Researcher: The target is a heavy-metal-associated domain-containing protein from Acidithiobacillus, possibly just one domain of it, and the binder is an antibody Fv.

Target sequence: MVHAASATSIFKVPSMSCGDKACETAIYIALHRMPGVEHIRIDDMKRTVTVTYDSKKMSAPVLLRTFQRIGYPASLVHG

Starting design: VH: EVQLVESGGGLVQPGGSLRLSCAASGFTFKKSSMSWVRQAPGKGPEWVANIYHHNGLIHYVDSVKGRFTISRDNAKNSLYLQMNSLRAEDTAVYYCARRDVIYGNFDYWGQGTLVTVSS VL: DIQMTQSPSSLSASVGDRVTVTCRASEFIFNDLNWYQQKPGKAPKVLIYAADKLQSGVPSRFSGSGSGTDFTLTISSLQPEDFATYYCQQSLGLSSTFGQGTKLEIK

Computed backbone of the complex, before any changes:
Amino acid sequence: MVHAASATSIFKVPSMSCGDKACETAIYIALHRMPGVEHIRIDDMKRTVTVTYDSKKMSAPVLLRTFQRIGYPASLVHG
Amino acid sequence: EVQLVESGGGLVQPGGSLRLSCAASGFTFKKSSMSWVRQAPGKGPEWVANIYHHNGLIHYVDSVKGRFTISRDNAKNSLYLQMNSLRAEDTAVYYCARRDVIYGNFDYWGQGTLVTVSS
Amino acid sequence: DIQMTQSPSSLSASVGDRVTVTCRASEFIFNDLNWYQQKPGKAPKVLIYAADKLQSGVPSRFSGSGSGTDFTLTISSLQPEDFATYYCQQSLGLSSTFGQGTKLEIK
């Protein structure tokens, strides 16, 4: 369920090369465990990750730091 | 069982160089991100460098940038740290550690190798 | 860099006591905090990850709590083998940092 405080950010992840499911799984788990993260959609073809989150608990800058730490540097494209 | 065995430590003068090695076994090394973590006498641990398994991306703590080089050889299940322009402040036990990519903790550590930098 | 400040620097306690150790981050780190135990002459060993998750093989008397900037490690009933130094580590930032440690002395 999406609340009024929900935000959606789209990240481009150029180094995302998921020939198997391992990197999708790693990215999914690393983001999903963060407080306030509600939904994650990974698009291997476009190399994008879409995150819906509670804006009172999470923010795009923090999600960018998480991408950096797990070794999948990202940039904010939208939101 | 997971094993990480460091070697190459020793006594060196300031400005000198050392190359540390870490031999890994008991896990799929090429699928694991690896770090060097050091601990000076009487101090807490300090992360030094990390190398990611999936793309070879490398990060260093600011105090060692330009002087230390982390590398890996997946065929030999080995991690390396080339340390140049050593300073007294670099004196520490150096640990090879496996880094959990998801949580960022260091879930396996070797026994460490001592590096002493003194005149 | 994110600074991690532990307190107390040292403490003494008796077997059976409930012990708490605290860790404060200089900025909000959510639940990206890990706890380690280090015995003399040994490498650190992870006890708790993600603030409150118990590492496999670690006795259940160890627990972690907190989020944001203030975190606590608790030993519910101190045992003789718990003599050690305890470190917290933040893993939010690219440059992971540890606290300075809390030395726990038995008796």

Where is the site?

Modeller: It spans two helical stretches, around the target's Arg33 and from Val62 to Ile70, plus adjoining loops. All structures and binding effects here come from computation, not measurement. Numbering is sequential along each chain, not an antibody scheme.

Researcher: Is light aspartate 32 to asparagine affinity-enhancing, affinity-reducing or neutral?

Modeller: Affinity-enhancing, by prediction, so it carries forward. The salt bridge to the target's Arg33 becomes a hydrogen bond, and Asn32 also rests against Met34. A neutral amide may be easier to bury beside that methionine.

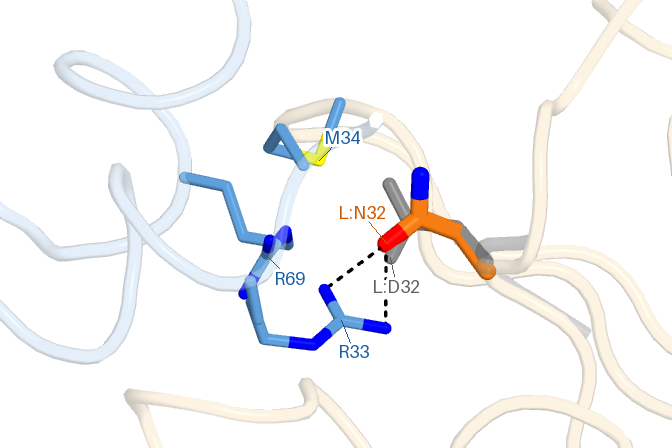
Light aspartate 32 to asparagine, old side chain gray and new orange, with target Arg33, Met34 and Arg69 in blue. The close-ups each come from a single predicted structure, whose polar contacts are dashed; the text goes by what most predictions agree on, which may be fewer bonds.

Researcher: Is light leucine 94 to serine an upgrade or a downgrade?

Modeller: A predicted downgrade. Both residues touch the target's Gln68, but serine offers less nonpolar surface, which may outweigh a new hydrogen bond from heavy Tyr52 to that glutamine's backbone.

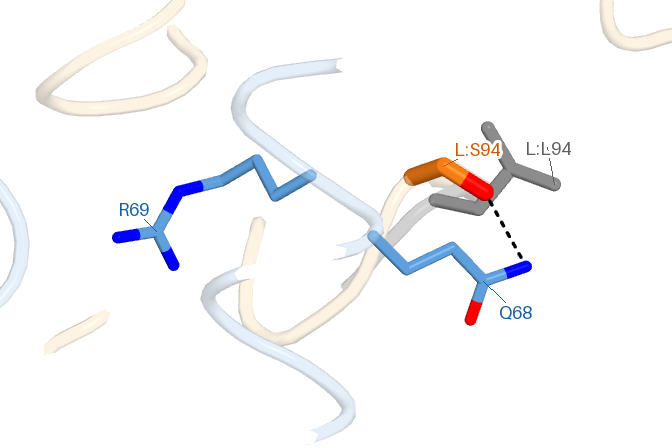
Light leucine 94 to serine, with target Gln68 and Arg69.

Researcher: True or false: heavy histidine 54 to leucine changes binding very little.

Modeller: False; predicted binding deteriorates sharply. His54 hydrogen-bonds to the backbone of the target's Gly71 and lies against Gly71 and Tyr72. Leucine's side chain cannot make that bond, a plausible cause, though this variant has no reliable modelled placement.

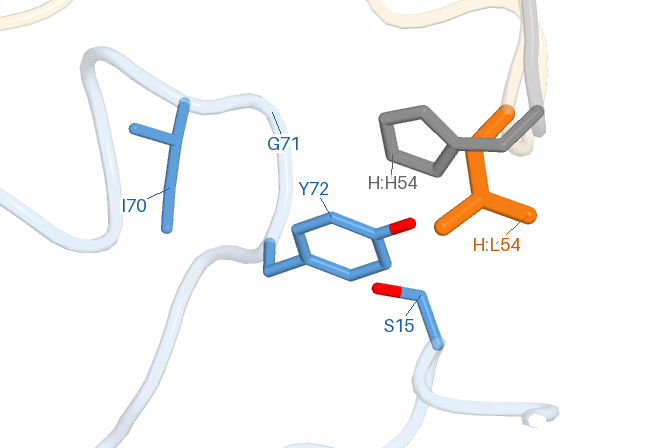
Heavy histidine 54 to leucine, laid onto the earlier design's pose, with target Ser15, Ile70, Gly71 and Tyr72.

Researcher: Does light phenylalanine 30 to asparagine give a stronger binder or a weaker one?

Modeller: A stronger one in the predictions, and it is kept. Phe30 lies across the target's Met34, Pro35, Met58 and Val62. Asn30 still touches Met58 and hydrogen-bonds to the backbone of Pro35 and Lys57, suggesting this patch rewards polar partners. Light Phe28 also gains contact with Lys57.

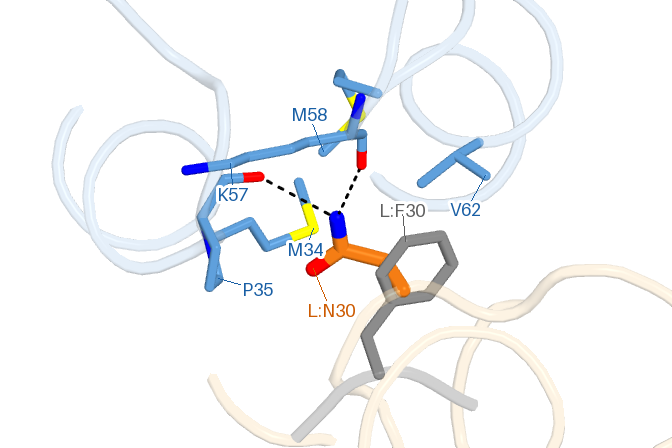
Light phenylalanine 30 to asparagine, with target Met34, Pro35, Lys57, Met58 and Val62.

Researcher: What happens with heavy asparagine 55 to tyrosine, arginine 99 to tyrosine and valine 101 to histidine together?

Modeller: They greatly impair predicted binding. Heavy position 55 trades its hydrogen bond to the target's Gly71 backbone for one to Ser15, position 101 loses its backbone bond to Arg69, and position 99 still only grazes Arg69. The rings may crowd the interface, but no single change can be blamed.

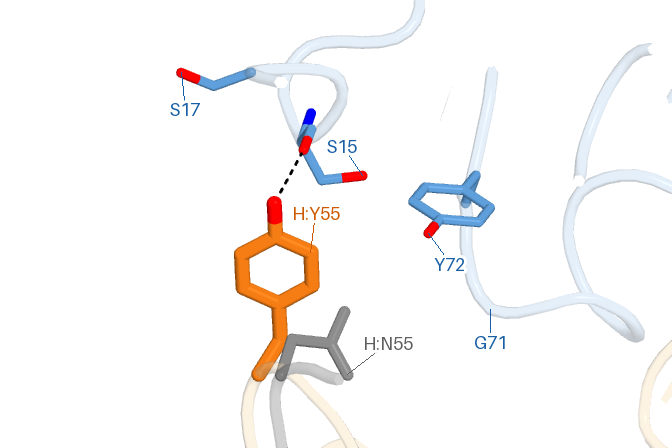
Heavy asparagine 55 to tyrosine, with target Ser15, Ser17, Gly71 and Tyr72.

Researcher: Does heavy valine 101 to alanine outperform the best design so far?

Modeller: No, it is predicted to underperform. Val101 rests against the target's Ile70, and its backbone hydrogen-bonds to Arg69. Alanine hardly reaches either, so valine's bulk may steady this loop.

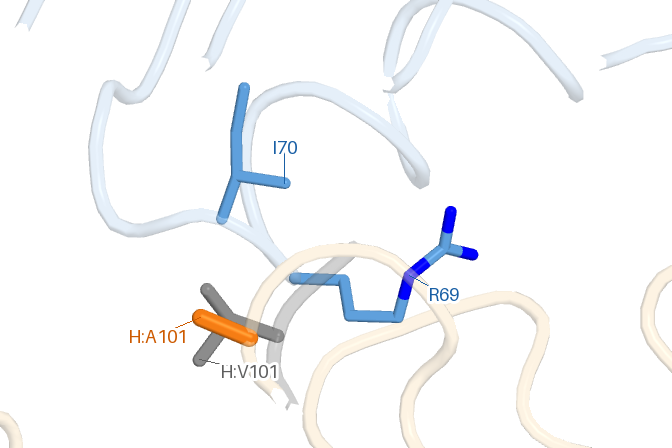
Heavy valine 101 to alanine, with target Arg69 and Ile70.

Researcher: How would you classify heavy tyrosine 52 to histidine?

Modeller: Strongly affinity-reducing, as modelled. Histidine gains a bond to the target's Gly71 backbone but gives up tyrosine's bond to Gln68 and its snug fit against Arg69. Heavy His54 and Val101 lose hydrogen bonds too, so the larger ring probably supports its neighbours.

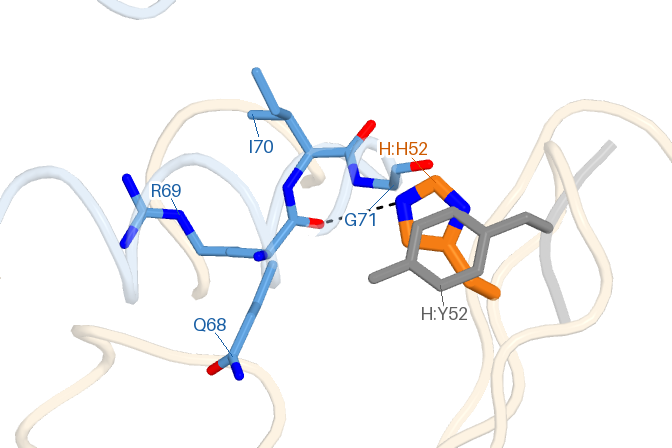
Heavy tyrosine 52 to histidine, with target Gln68, Arg69, Ile70 and Gly71.

Researcher: Is light asparagine 31 to aspartate an upgrade or a downgrade?

Modeller: Neither; a predicted sideways move, so Asn31 stays. Its hydrogen bond to the target's Arg33 becomes a salt bridge, while contact with Pro35 persists. The cost of taking a charge out of water may cancel the attraction.

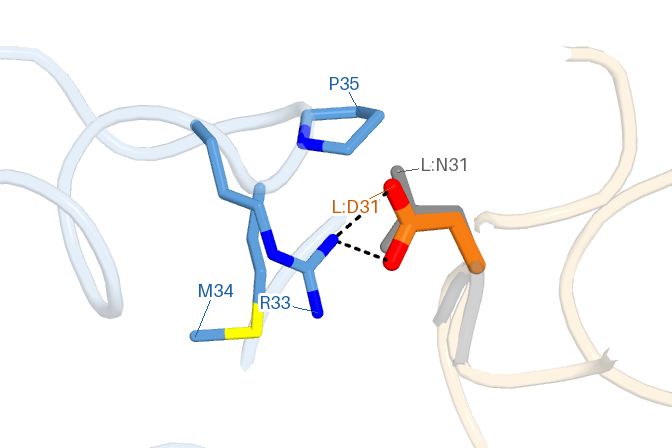
Light asparagine 31 to aspartate, with target Arg33, Met34 and Pro35.

Researcher: True or false: heavy glycine 104 to aspartate makes little difference.

Modeller: False; expected binding falls steeply. Gly104 only brushes the target's Arg69, and the variant yields no trustworthy pose, so contacts cannot explain it. The loop may need glycine's small size or flexibility.

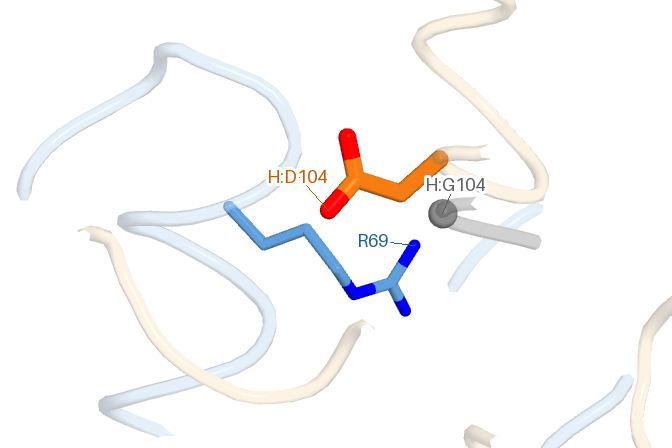
Heavy glycine 104 to aspartate, with target Arg69.

Researcher: Take heavy tyrosine 103 to glutamine with light asparagine 30 to isoleucine and light serine 91 to glutamate. Stronger or weaker?

Modeller: A much weaker binder, by prediction. Heavy Gln103 largely gives up tyrosine's contact with the target's Arg33. Light Ile30 swaps hydrogen bonds to the target's backbone for nonpolar contact, while light Glu91 keeps the backbone bond to Arg69. Their individual effects cannot be separated.

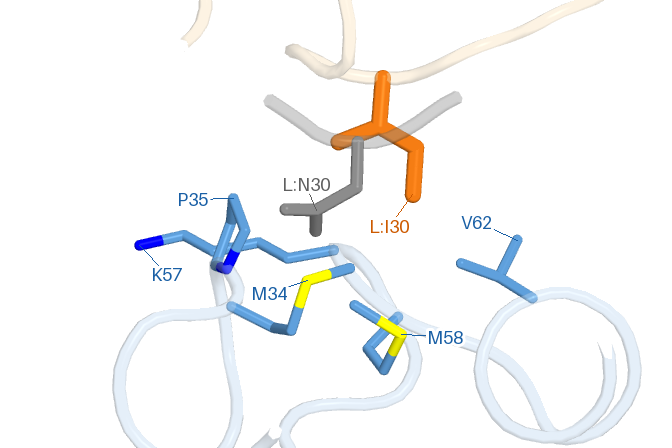
Light asparagine 30 to isoleucine, with target Met34, Pro35, Lys57, Met58 and Val62.

Researcher: What does light asparagine 31 to phenylalanine do?

Modeller: It impairs predicted binding. The ring touches the target's Met34 and Pro35 but cannot hydrogen-bond to Arg33, and heavy Val101 loses its hold on Arg69 and Ile70. Since aspartate is tolerated, this position seems to need a polar partner for Arg33.

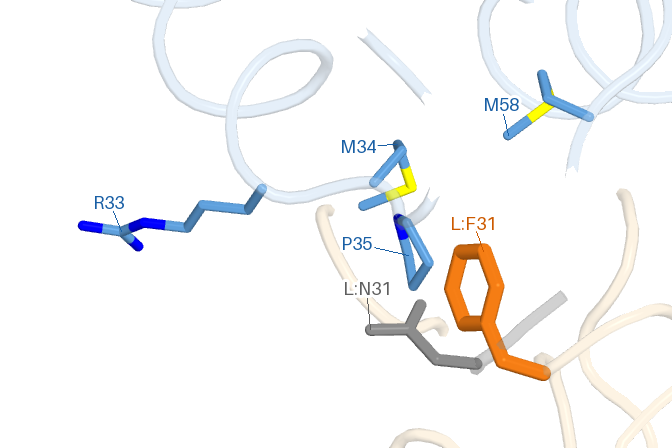
Light asparagine 31 to phenylalanine, with target Arg33, Met34, Pro35 and Met58.

Researcher: Do heavy arginine 99 to isoleucine, heavy valine 101 to alanine and light leucine 92 to serine together outperform the best design so far?

Modeller: Yes, they are predicted to, and all three carry forward. Light Ser92 hydrogen-bonds to the target's Arg65, replacing leucine's contacts with Val62, Arg65 and Arg69. Heavy Ile99 makes no lasting contact, but removes a positive charge near Arg69, which may ease repulsion. Heavy Ala101 again loosens contact with Arg69 and Ile70. It is unfavorable alone, so its companions may offset it or alter its setting.

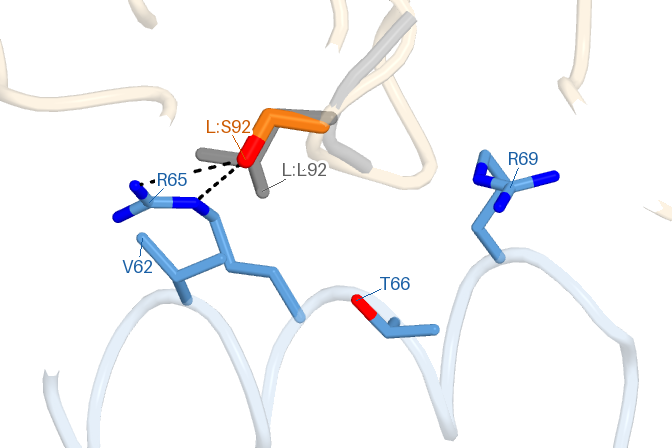
Light leucine 92 to serine, with target Val62, Arg65, Thr66 and Arg69.

Researcher: How would you classify heavy isoleucine 102 to leucine?

Modeller: Affinity-reducing, as computed. Leucine keeps contact with the target's Ile29, Arg33 and Arg69, reaches Ala30 and adds a backbone bond to Arg33. The contacts do not explain the loss; isoleucine's branching may better shape the loop.

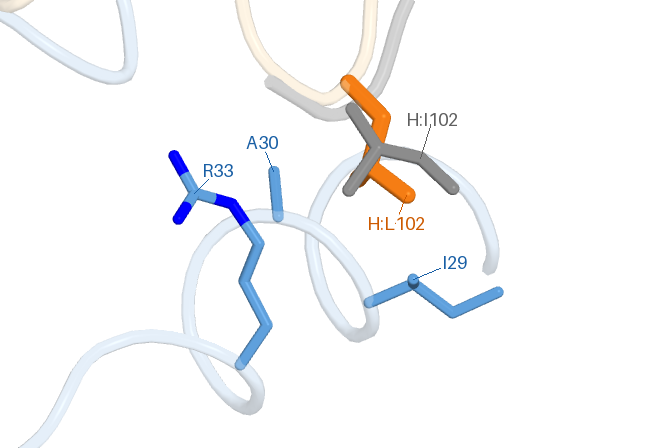
Heavy isoleucine 102 to leucine, with target Ile29, Ala30 and Arg33.

Researcher: On this background, is light asparagine 31 to aspartate an upgrade or a downgrade?

Modeller: Again neither, in the predictions. A salt bridge replaces the hydrogen bond to the target's Arg33 with no evident benefit, and Asn31 remains.

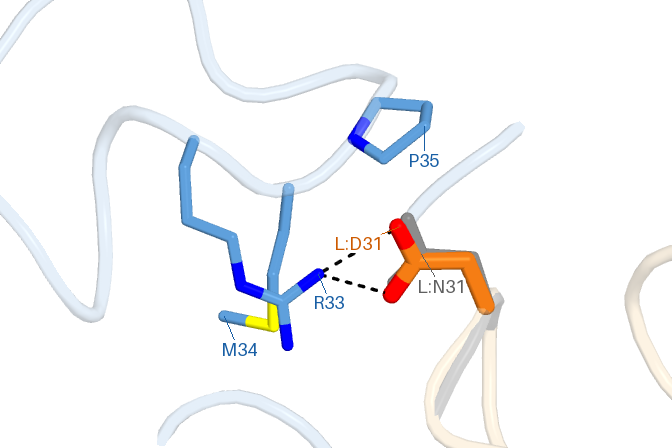
Light asparagine 31 to aspartate, with target Arg33, Met34 and Pro35.

Researcher: True or false: light phenylalanine 28 to isoleucine changes binding very little.

Modeller: False; modelled binding deteriorates. The backbone bond to the target's Arg65 survives, but the ring's contacts with Lys57, Met58 and Val62 vanish. Isoleucine is probably too small to cover that patch.

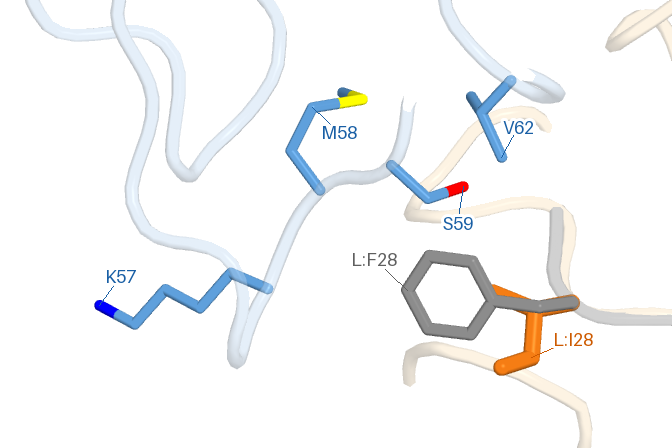
Light phenylalanine 28 to isoleucine, with target Lys57, Met58, Ser59 and Val62.

Researcher: Which design is best overall?

Modeller: The one with light Asn30, Asn32 and Ser92 and heavy Ile99 and Ala101. It is predicted to bind far better than the start, with a confidently modelled interface.

Final design: VH: EVQLVESGGGLVQPGGSLRLSCAASGFTFKKSSMSWVRQAPGKGPEWVANIYHHNGLIHYVDSVKGRFTISRDNAKNSLYLQMNSLRAEDTAVYYCARIDAIYGNFDYWGQGTLVTVSS VL: DIQMTQSPSSLSASVGDRVTVTCRASEFINNNLNWYQQKPGKAPKVLIYAADKLQSGVPSRFSGSGSGTDFTLTISSLQPEDFATYYCQQSSGLSSTFGQGTKLEIK

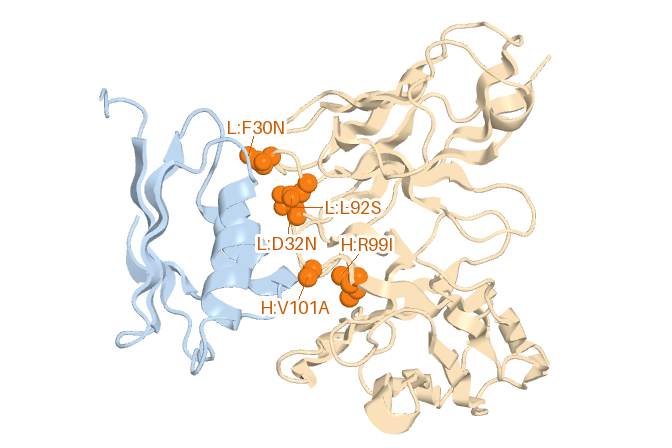
The final complex, target pale blue and binder pale orange, with side chains that differ from the start as orange spheres.

Researcher: What does this target want from a binder?

Modeller: The predictions favor heavy Tyr52 and His54, rings that hydrogen-bond to the target's backbone at Arg69 and Gly71, plus heavy Ile102 against Ile29 and Arg33, and glycine at heavy 104. On the light chain, they favor an aromatic at 28 over Met58 and Val62, and small polar residues at 30 to 32 for the target's loop backbone and Arg33. Light Ser92 facing Arg65 has support only in combination.

They disfavor shrinking heavy 52 or light 28 and 94, and putting nonpolar side chains at heavy 54 or light 30 and 31. Although the site is rich in arginine, acidic residues near Arg33 bring no predicted advantage over asparagine.